# Reading the interface between a minibinder and a putative zinc-finger protein

The target, a putative zinc-finger domain-containing protein from Bacteria candidate phyla: MTPKSLTCQAVIELLLEYLEESLTPEALEAFERHLEGCPACVAYLNTYKKTRELTGEVSRVPMPDEMKARLRAFLLERLARGV

The starting design, a minibinder of 94 residues: SAMMAMRRMQRILAIAAAMMTSSIGNKGPDEKEEAEEELKEVVEASLRQVEDIYEEYKDKAGGEAERMRKLYEYLMENLENMYEAALEIVRQMN

Structure prediction before any mutation:
């Protein structure tokens, strides 16, 4: 059975697992096949890798849902005040 | 201090990247406009915050000025590139 192409969305959801080398062989093959045909996903992966590189010089803060909620609240508050 | 300013800028990039990744992954093709709006809000706020920190500290960095300027430039470029790639991905969703 040949694995089907992943969607862009599926690839983006698997970026962390890809970089941590925790994908199954089947998922990895499908992931890499998608990258061969999608320059946008390649570009995004490269910026995600650069992000990890650029932030690795300081103590890392875990990326939990709490951190996402704090950033969202912070950004929405600044946008509401016109800053 | 320049070191604290650089840590603040780095943290903004890390959070922005997590939010953009989540926005793409959690929205389907019938939510394109929401995804695009969220991406724009995140990138614009992130770019503004990084620039504000850099402008506040660039003349106070002393011996760290060159390092902080290079970091600022890389962070701004990466935020813009990430946004452009994310936007293209969202627009391709069907």
């Amino acid at each position: 059975m040949t694995p089907k192409s992943l969607t862009c969305q599926a690839v983006i959801e698997l970026l962390l697992e890809y970089l941590e080398e925790s994908l199954t062989p089947e998922a990895l093959e499908a992931f890499e096949r998608h990258l061969e045909g999608c320059p946008a996903c390649v570009a995004y992966l490269n910026t995600y890798k650069k992000t990890r590189e650029l932030t690795g010089e300081v103590s890392r803060v875990p990326m939990p849902d709490e951190m996402k909620a704090r950033l969202r609240a912070f950004l929405l508050e600044r946008l509401a005040r016109g800053v | 201090s320049a070191m604290m300013a650089m840590r603040r800028m780095q943290r903004i990039l890390a959070i922005a990247a997590a939010m953009m990744t989540s926005s793409i992954g959690n929205k389907g093709p019938d939510e394109k406009e929401e995804a695009e709006e969220e991406l724009k809000e995140v990138v614009e706020a992130s770019l503004r915050q990084v620039e504000d920190i850099y402008e506040e500290y660039k003349d106070k960095a002393g011996g760290e000025a060159e390092r902080m300027r290079k970091l600022y430039e890389y962070l701004m470029e990466n935020l813009e590139n990430m946004y452009e790639a994310a936007l293209e991905i969202v627009r391709q969703m069907n």

The site centered on a target helix running through Ala40, Tyr44, Thr47, Tyr48, Thr51 and Leu54, with Gln9 and Ile12 on another helix alongside. Binder helices 1 and 3 lay against this surface, while helix 2 reached the target's C-terminal stretch, including Leu75 and Leu79.

The structures here were computed, and every effect on binding is a prediction drawn from them, not a measurement. Each candidate was made from the running best and compared with it, and its changes were kept only if it ranked higher.

## The patch around target Tyr44

M82G was flagged as probably far looser in binding than the starting design. In helix 3, binder Met82 had rested against target Tyr44, Thr47 and Tyr48. With glycine there, the binder could not be placed reliably on the target, so there were no new contacts to inspect. Glycine has no side chain to cover aromatic rings and also tends to destabilize helices, and either effect could explain the loss. Methionine stayed.

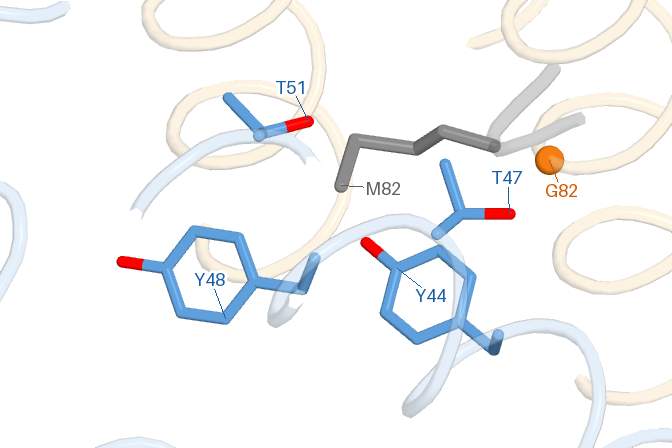
M82G beside target Tyr44, Thr47, Tyr48 and Thr51, with the old side chain in gray, the new residue in orange and target residues in blue. In every panel, a dashed line is a polar contact in that particular model; the description keeps to bonds found in a majority of the models.

Once A17Q was introduced, the design became a tighter binder in the prediction. Binder Ala17, in helix 1, had only grazed target Tyr44 and Thr51, whereas glutamine reached far enough to settle against Tyr48 and Thr51. The longer side chain probably filled unused space, and its amide suited a surface dotted with hydroxyl groups. This candidate became the running best.

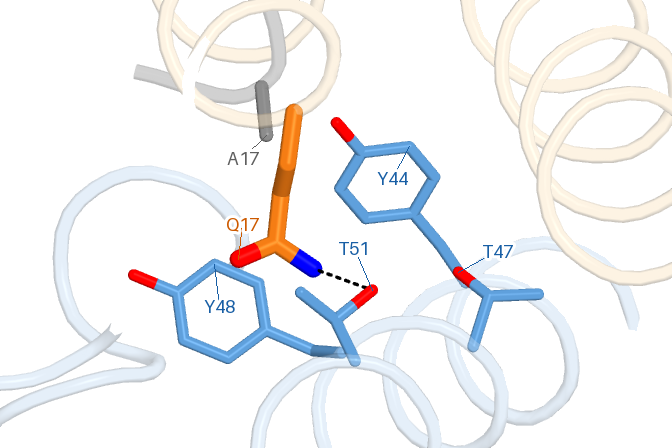
A17Q with target Tyr44, Thr47, Tyr48 and Thr51.

For binding to the target, A85W was predicted to be strongly unfavorable. Binder Ala85, in helix 3, had fitted against target Ala43 and Tyr44, and the tryptophan version gave no trustworthy arrangement of the complex. Where a methyl group already touches the target, a large double ring probably has nowhere to go. The change was dropped.

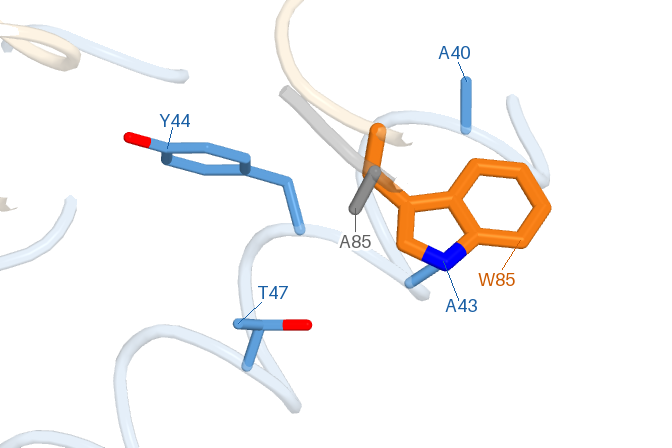
A85W with target Ala40, Ala43, Tyr44 and Thr47.

## The flanks, from target Leu54 to Ile12

For Q10Y+E41R+L75I, the predicted direction of binding was steeply downward. In helix 1, binder Gln10 had touched target Thr55 and hydrogen-bonded to the backbone of Leu54. Tyrosine lay against both residues but lacked that bond. Binder Glu41 in helix 2 had touched target Arg78, binder Leu75 in helix 3 had touched target Leu54, and neither replacement held a lasting contact.

The binder also shifted, its Tyr74 meeting target Lys50 and its Leu13 leaving target Leu54. The missing hydrogen bond and a new positive charge near target Arg78 were both plausible costs, but the three changes could not be judged separately. The candidate was set aside.

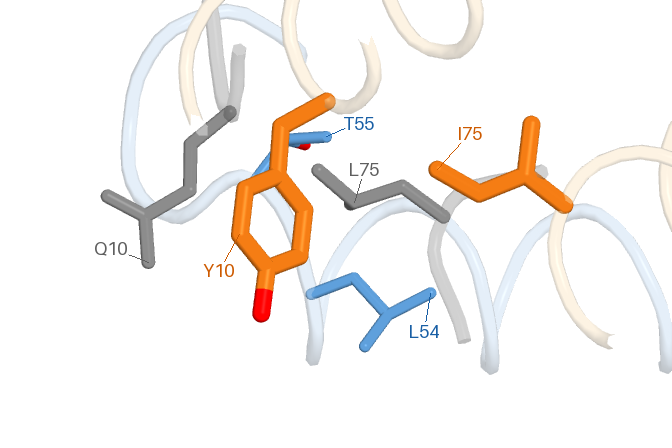
Q10Y and L75I with target Leu54 and Thr55.

The G25I variant was predicted to bind the target better. Near the end of helix 1, binder Gly25 had only brushed target Gln9 and Glu13. Isoleucine nestled against target Ile12 and Glu13 and made a backbone hydrogen bond to Gln9, although binder Thr21 lost its own contact with Ile12. A branched hydrocarbon probably covered this partly nonpolar spot better than glycine could. G25I joined A17Q in the running best.

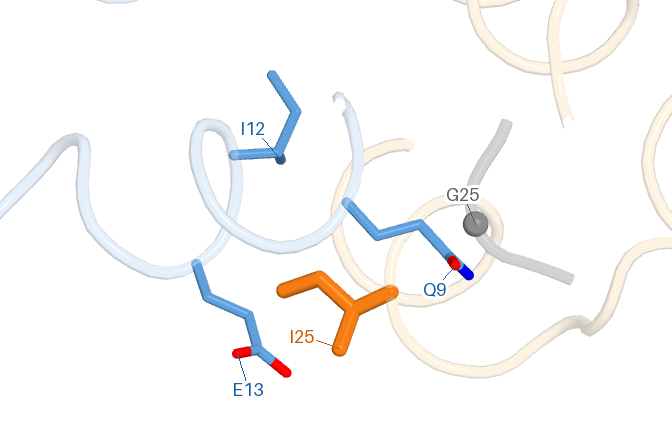
G25I with target Gln9, Ile12 and Glu13.

According to the prediction, the T21F variant bound worse than the running best. Binder Thr21, in helix 1, had hydrogen-bonded to target Tyr44 through both its backbone and its side chain. Phenylalanine gave up those bonds and leaned on target Ile12. Elsewhere, binder Gln10 lost touch with target Thr55, and binder Met82 with target Tyr44. The added nonpolar surface apparently did not repay the loss of a polar partner for the tyrosine, and threonine stayed.

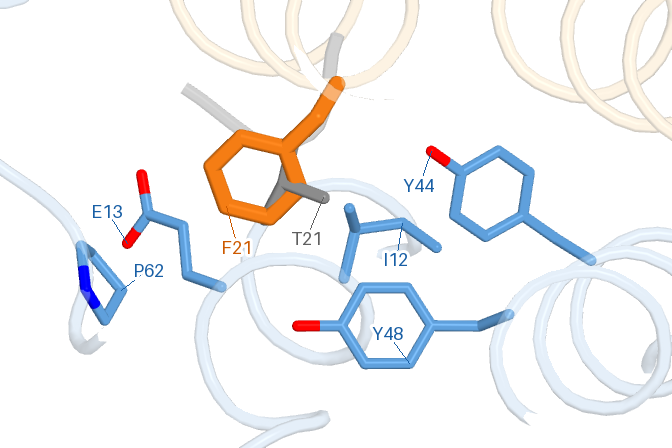
T21F with target Ile12, Glu13, Tyr44, Tyr48 and Pro62.

## Along binder helix 2

R48S came out as probably indistinguishable from the running best. Binder Arg48 had no persistent partner in that design, and serine only skimmed target Val83. Contacts appeared between binder Ala18 and target Met63, and between binder Gln49 and target Arg78, but they brought no clear benefit. The change was not kept.

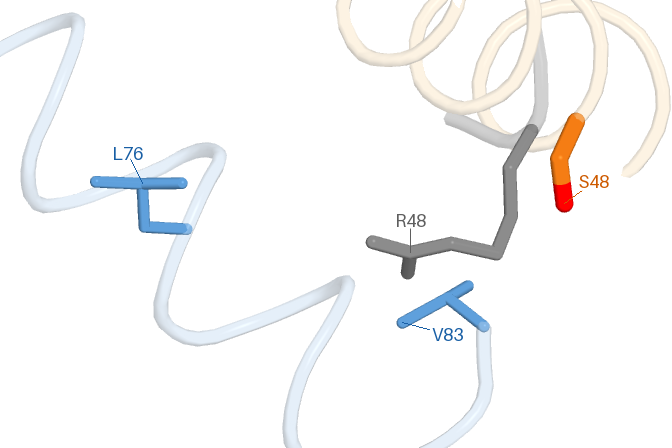
R48S with target Leu76 and Val83.

With I53V in place, the modeled binding became neither tighter nor weaker. Neither isoleucine nor the smaller valine at binder position 53 made steady contact with the target, which may be why the trim mattered little even though the binder moved. Isoleucine remained.

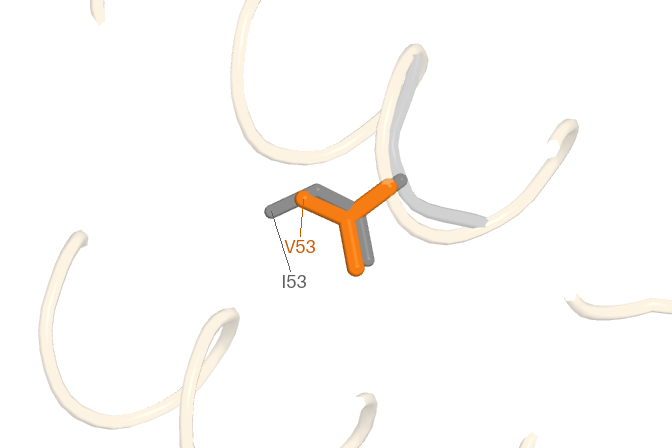
I53V, with the old binder laid onto the new pose and no target residue close enough to draw.

## Across target Tyr48, Thr51 and Leu54

L13Q+Q17Y+L71W was computed to be unfavorable for binding. In helix 1, binder Leu13 had spanned target Thr51, Leu54 and Thr55, while glutamine reached only Thr51. Binder Gln17 had touched target Tyr48 and Thr51 and hydrogen-bonded to the latter, whereas tyrosine lay against Tyr44 and Tyr48 without that bond. In helix 3, binder Leu71 had scarcely reached target Leu54, and tryptophan spread over Leu54, Glu57 and Val58.

The binder shifted as well. Its Gln10 traded the hydrogen bond to the backbone of target Leu54 for one to Thr55 while settling against Leu54, and its Ile24 gained packing with target Gln9. The losses at binder positions 13 and 17 may have outweighed the new contacts, though no single change could be blamed. None was kept.

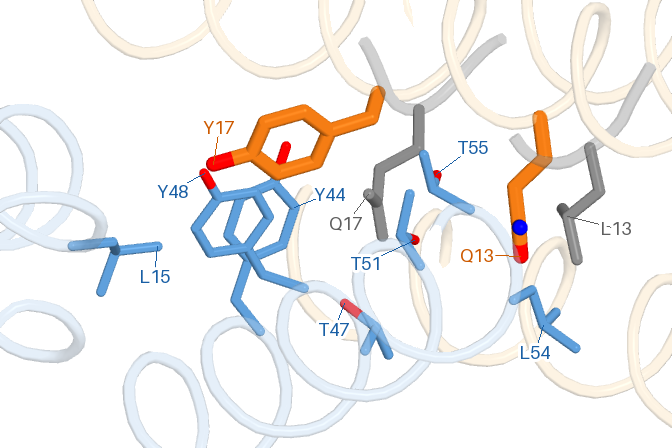
Q17Y and L13Q with target residues including Tyr44, Tyr48, Thr51, Leu54 and Thr55.

## Toward the target's C-terminal stretch

Q49Y moved predicted binding neither up nor down. In helix 2 of the running best, binder Gln49 had no stable contact, and tyrosine found target Phe74. Aromatic rings often pair well, but this pairing away from the central patch seemed to add little, and glutamine stayed.

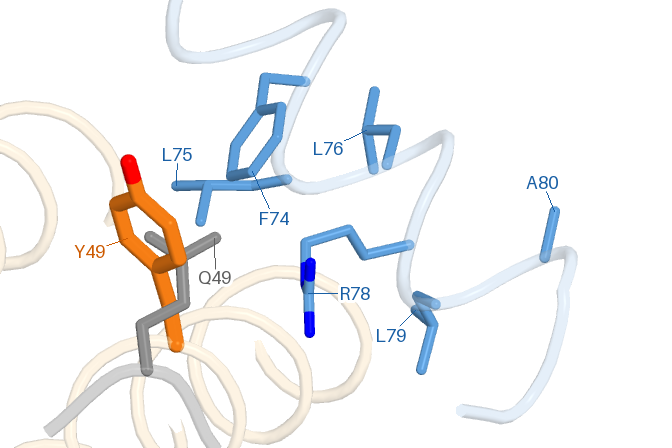
Q49Y with target residues including Phe74, Leu75, Arg78 and Leu79.

The R48K variant was expected to bind the target about as well as the running best. The swap preserved the positive charge at binder position 48, and neither side chain held on to the target. Binder Ile24 gained packing with target Gln9, to no evident effect. Together with R48S, this suggested a tolerant position, and arginine was retained.

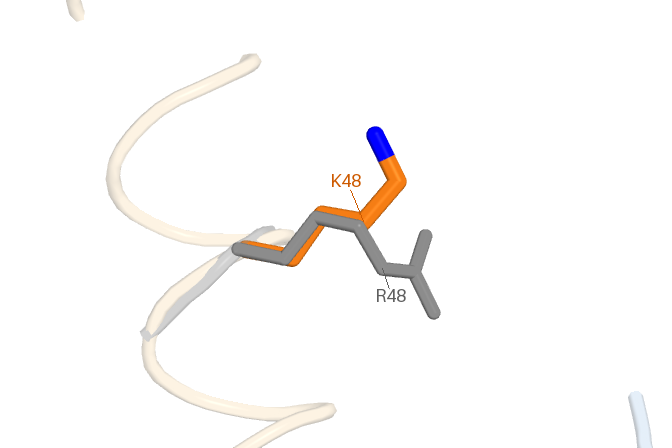
R48K, with the old binder overlaid on the new pose and no target residue near enough to show.

By the prediction, M19R bound no differently from the running best. Binder Met19, in helix 1, had rested on target Leu71 and Leu75. Arginine made no lasting contact, and the binder shifted. Losing a nonpolar contact at no clear cost suggested that this patch contributed little. The change was not carried forward.

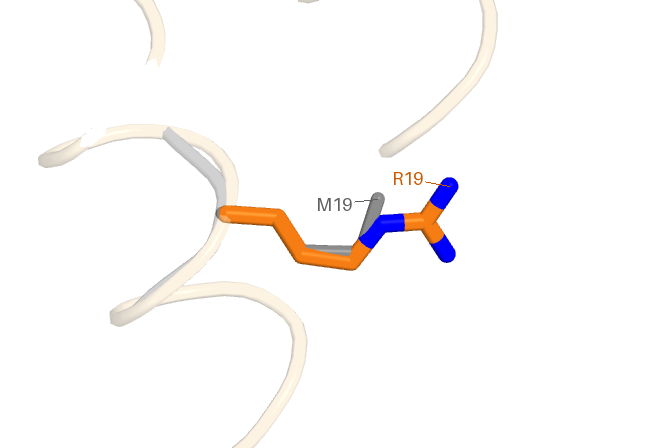
M19R, with the old binder laid onto the new pose and no target residue within drawing range.

## The face of binder helix 3

L75I+M82I+E88A was flagged as probably tighter in binding than the running best. At binder position 82, isoleucine kept the contacts methionine had with target Tyr44 and Thr47. Binder Leu75 had pressed on target Leu54 and binder Glu88 on target Ala40, and their replacements only grazed those partners. Meanwhile, binder Gln17 gained a hydrogen bond to target Thr47 and lost packing against Thr51.

These contacts did not clearly explain the gain. The new hydrogen bond, a less flexible side chain at position 82 or alanine's preference for helices might each have helped, but none was tested alone. All three changes entered the running best. L75I had also been part of a much poorer candidate, a reminder that a group's outcome says little about any one member.

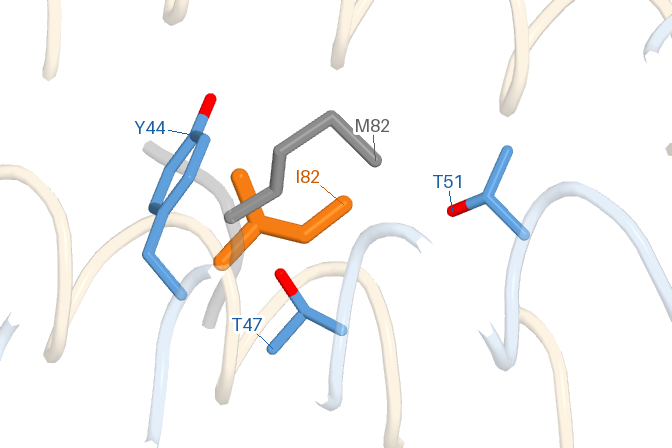
M82I with target Tyr44, Thr47 and Thr51.

## The edges of binder helix 1

Once A16R was introduced, predicted binding was neither tighter nor weaker. Binder Ala16 had no steady contact with the target, and the much longer arginine found none either, although the binder's placement changed. The position appeared to lie outside the working interface, and alanine stayed.

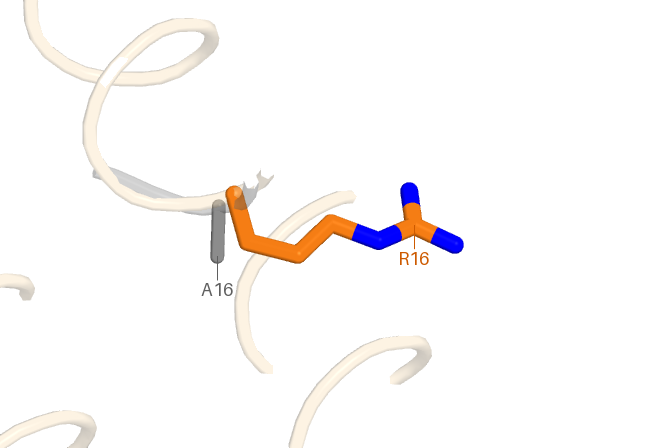
A16R, with the old binder superimposed on the new pose and no target residue close enough to draw.

N26E had no clear effect on computed binding. Binder Asn26 had lacked a regular partner, while glutamate formed a salt bridge with target Lys68 but also sat near the negatively charged Asp65. The binder shifted, adding a salt bridge from its Glu38 to target Arg72 and a contact from its Ala45 to target Leu79. Attraction and repulsion may have roughly canceled, and the change was left out.

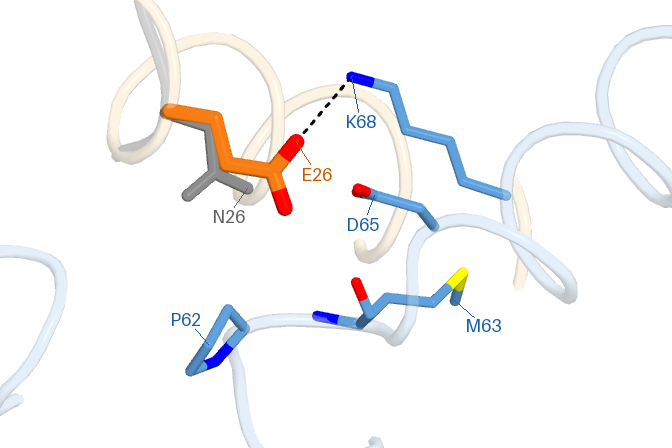
N26E with target Pro62, Met63, Asp65 and Lys68, the old binder laid onto the new pose.

M19R, tried again on the updated running best, sent predicted binding in neither direction. By then binder Met19 made only glancing contact with target Leu71. Arginine again held no steady contact, and the binder again moved. The same result in two backgrounds supported a minor role for this side chain, and methionine remained.

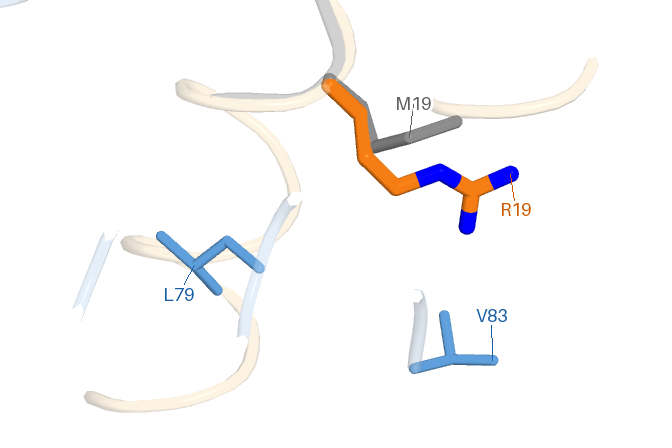
M19R with target Leu79 and Val83, the old binder laid onto the new pose.

## The whole interface

The best design overall carried A17Q+G25I+L75I+M82I+E88A. Its predicted binding was far better than that of the start, and its interface was modeled with confidence.

Its sequence: SAMMAMRRMQRILAIAQAMMTSSIINKGPDEKEEAEEELKEVVEASLRQVEDIYEEYKDKAGGEAERMRKLYEYIMENLENIYEAALAIVRQMN

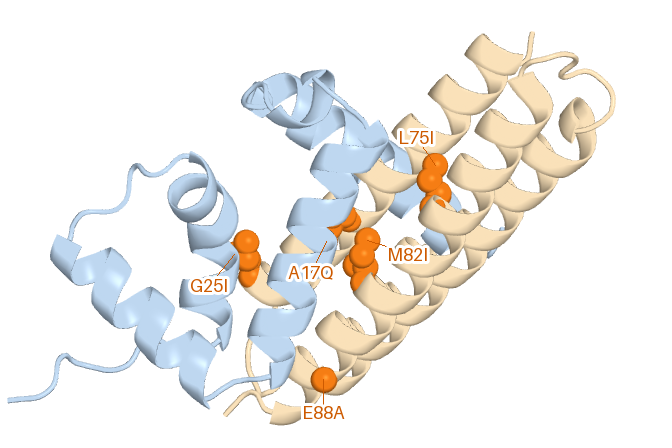
The final complex, with the target in pale blue, the binder in pale orange and the side chains that differ from the start as orange spheres.

The predictions favored a binder that surrounded target Tyr44 with helices 1 and 3. On helix 1, they preferred polar side chains facing the target's hydroxyl groups: glutamine at position 17 for target Thr47 and Thr51, and threonine at 21 for target Tyr44. Beside these, they favored a nonpolar isoleucine at 25 over target Ile12. On helix 3, they favored a substantial nonpolar side chain at 82, methionine or isoleucine, and a small one at 85.

Other binder residues held contacts in the final model but were never tested individually. Gln10 and Asn78 hydrogen-bonded to the target's backbone, Leu13 and Tyr74 covered target Leu54, and Ile24, Ala86 and Ile89 closed around target Tyr44. Binder positions 16, 19, 26, 48, 49 and 53 were indifferent to the changes tried, even when those added an aromatic contact or a salt bridge.

The predictions argued against stripping the side chain from binder position 82, crowding position 85 or replacing the hydroxyl at 21 with a nonpolar ring. Less certainly, since those changes came in groups, they also disfavored trading the hydrogen-bonding glutamines at 10 and 17 for tyrosine.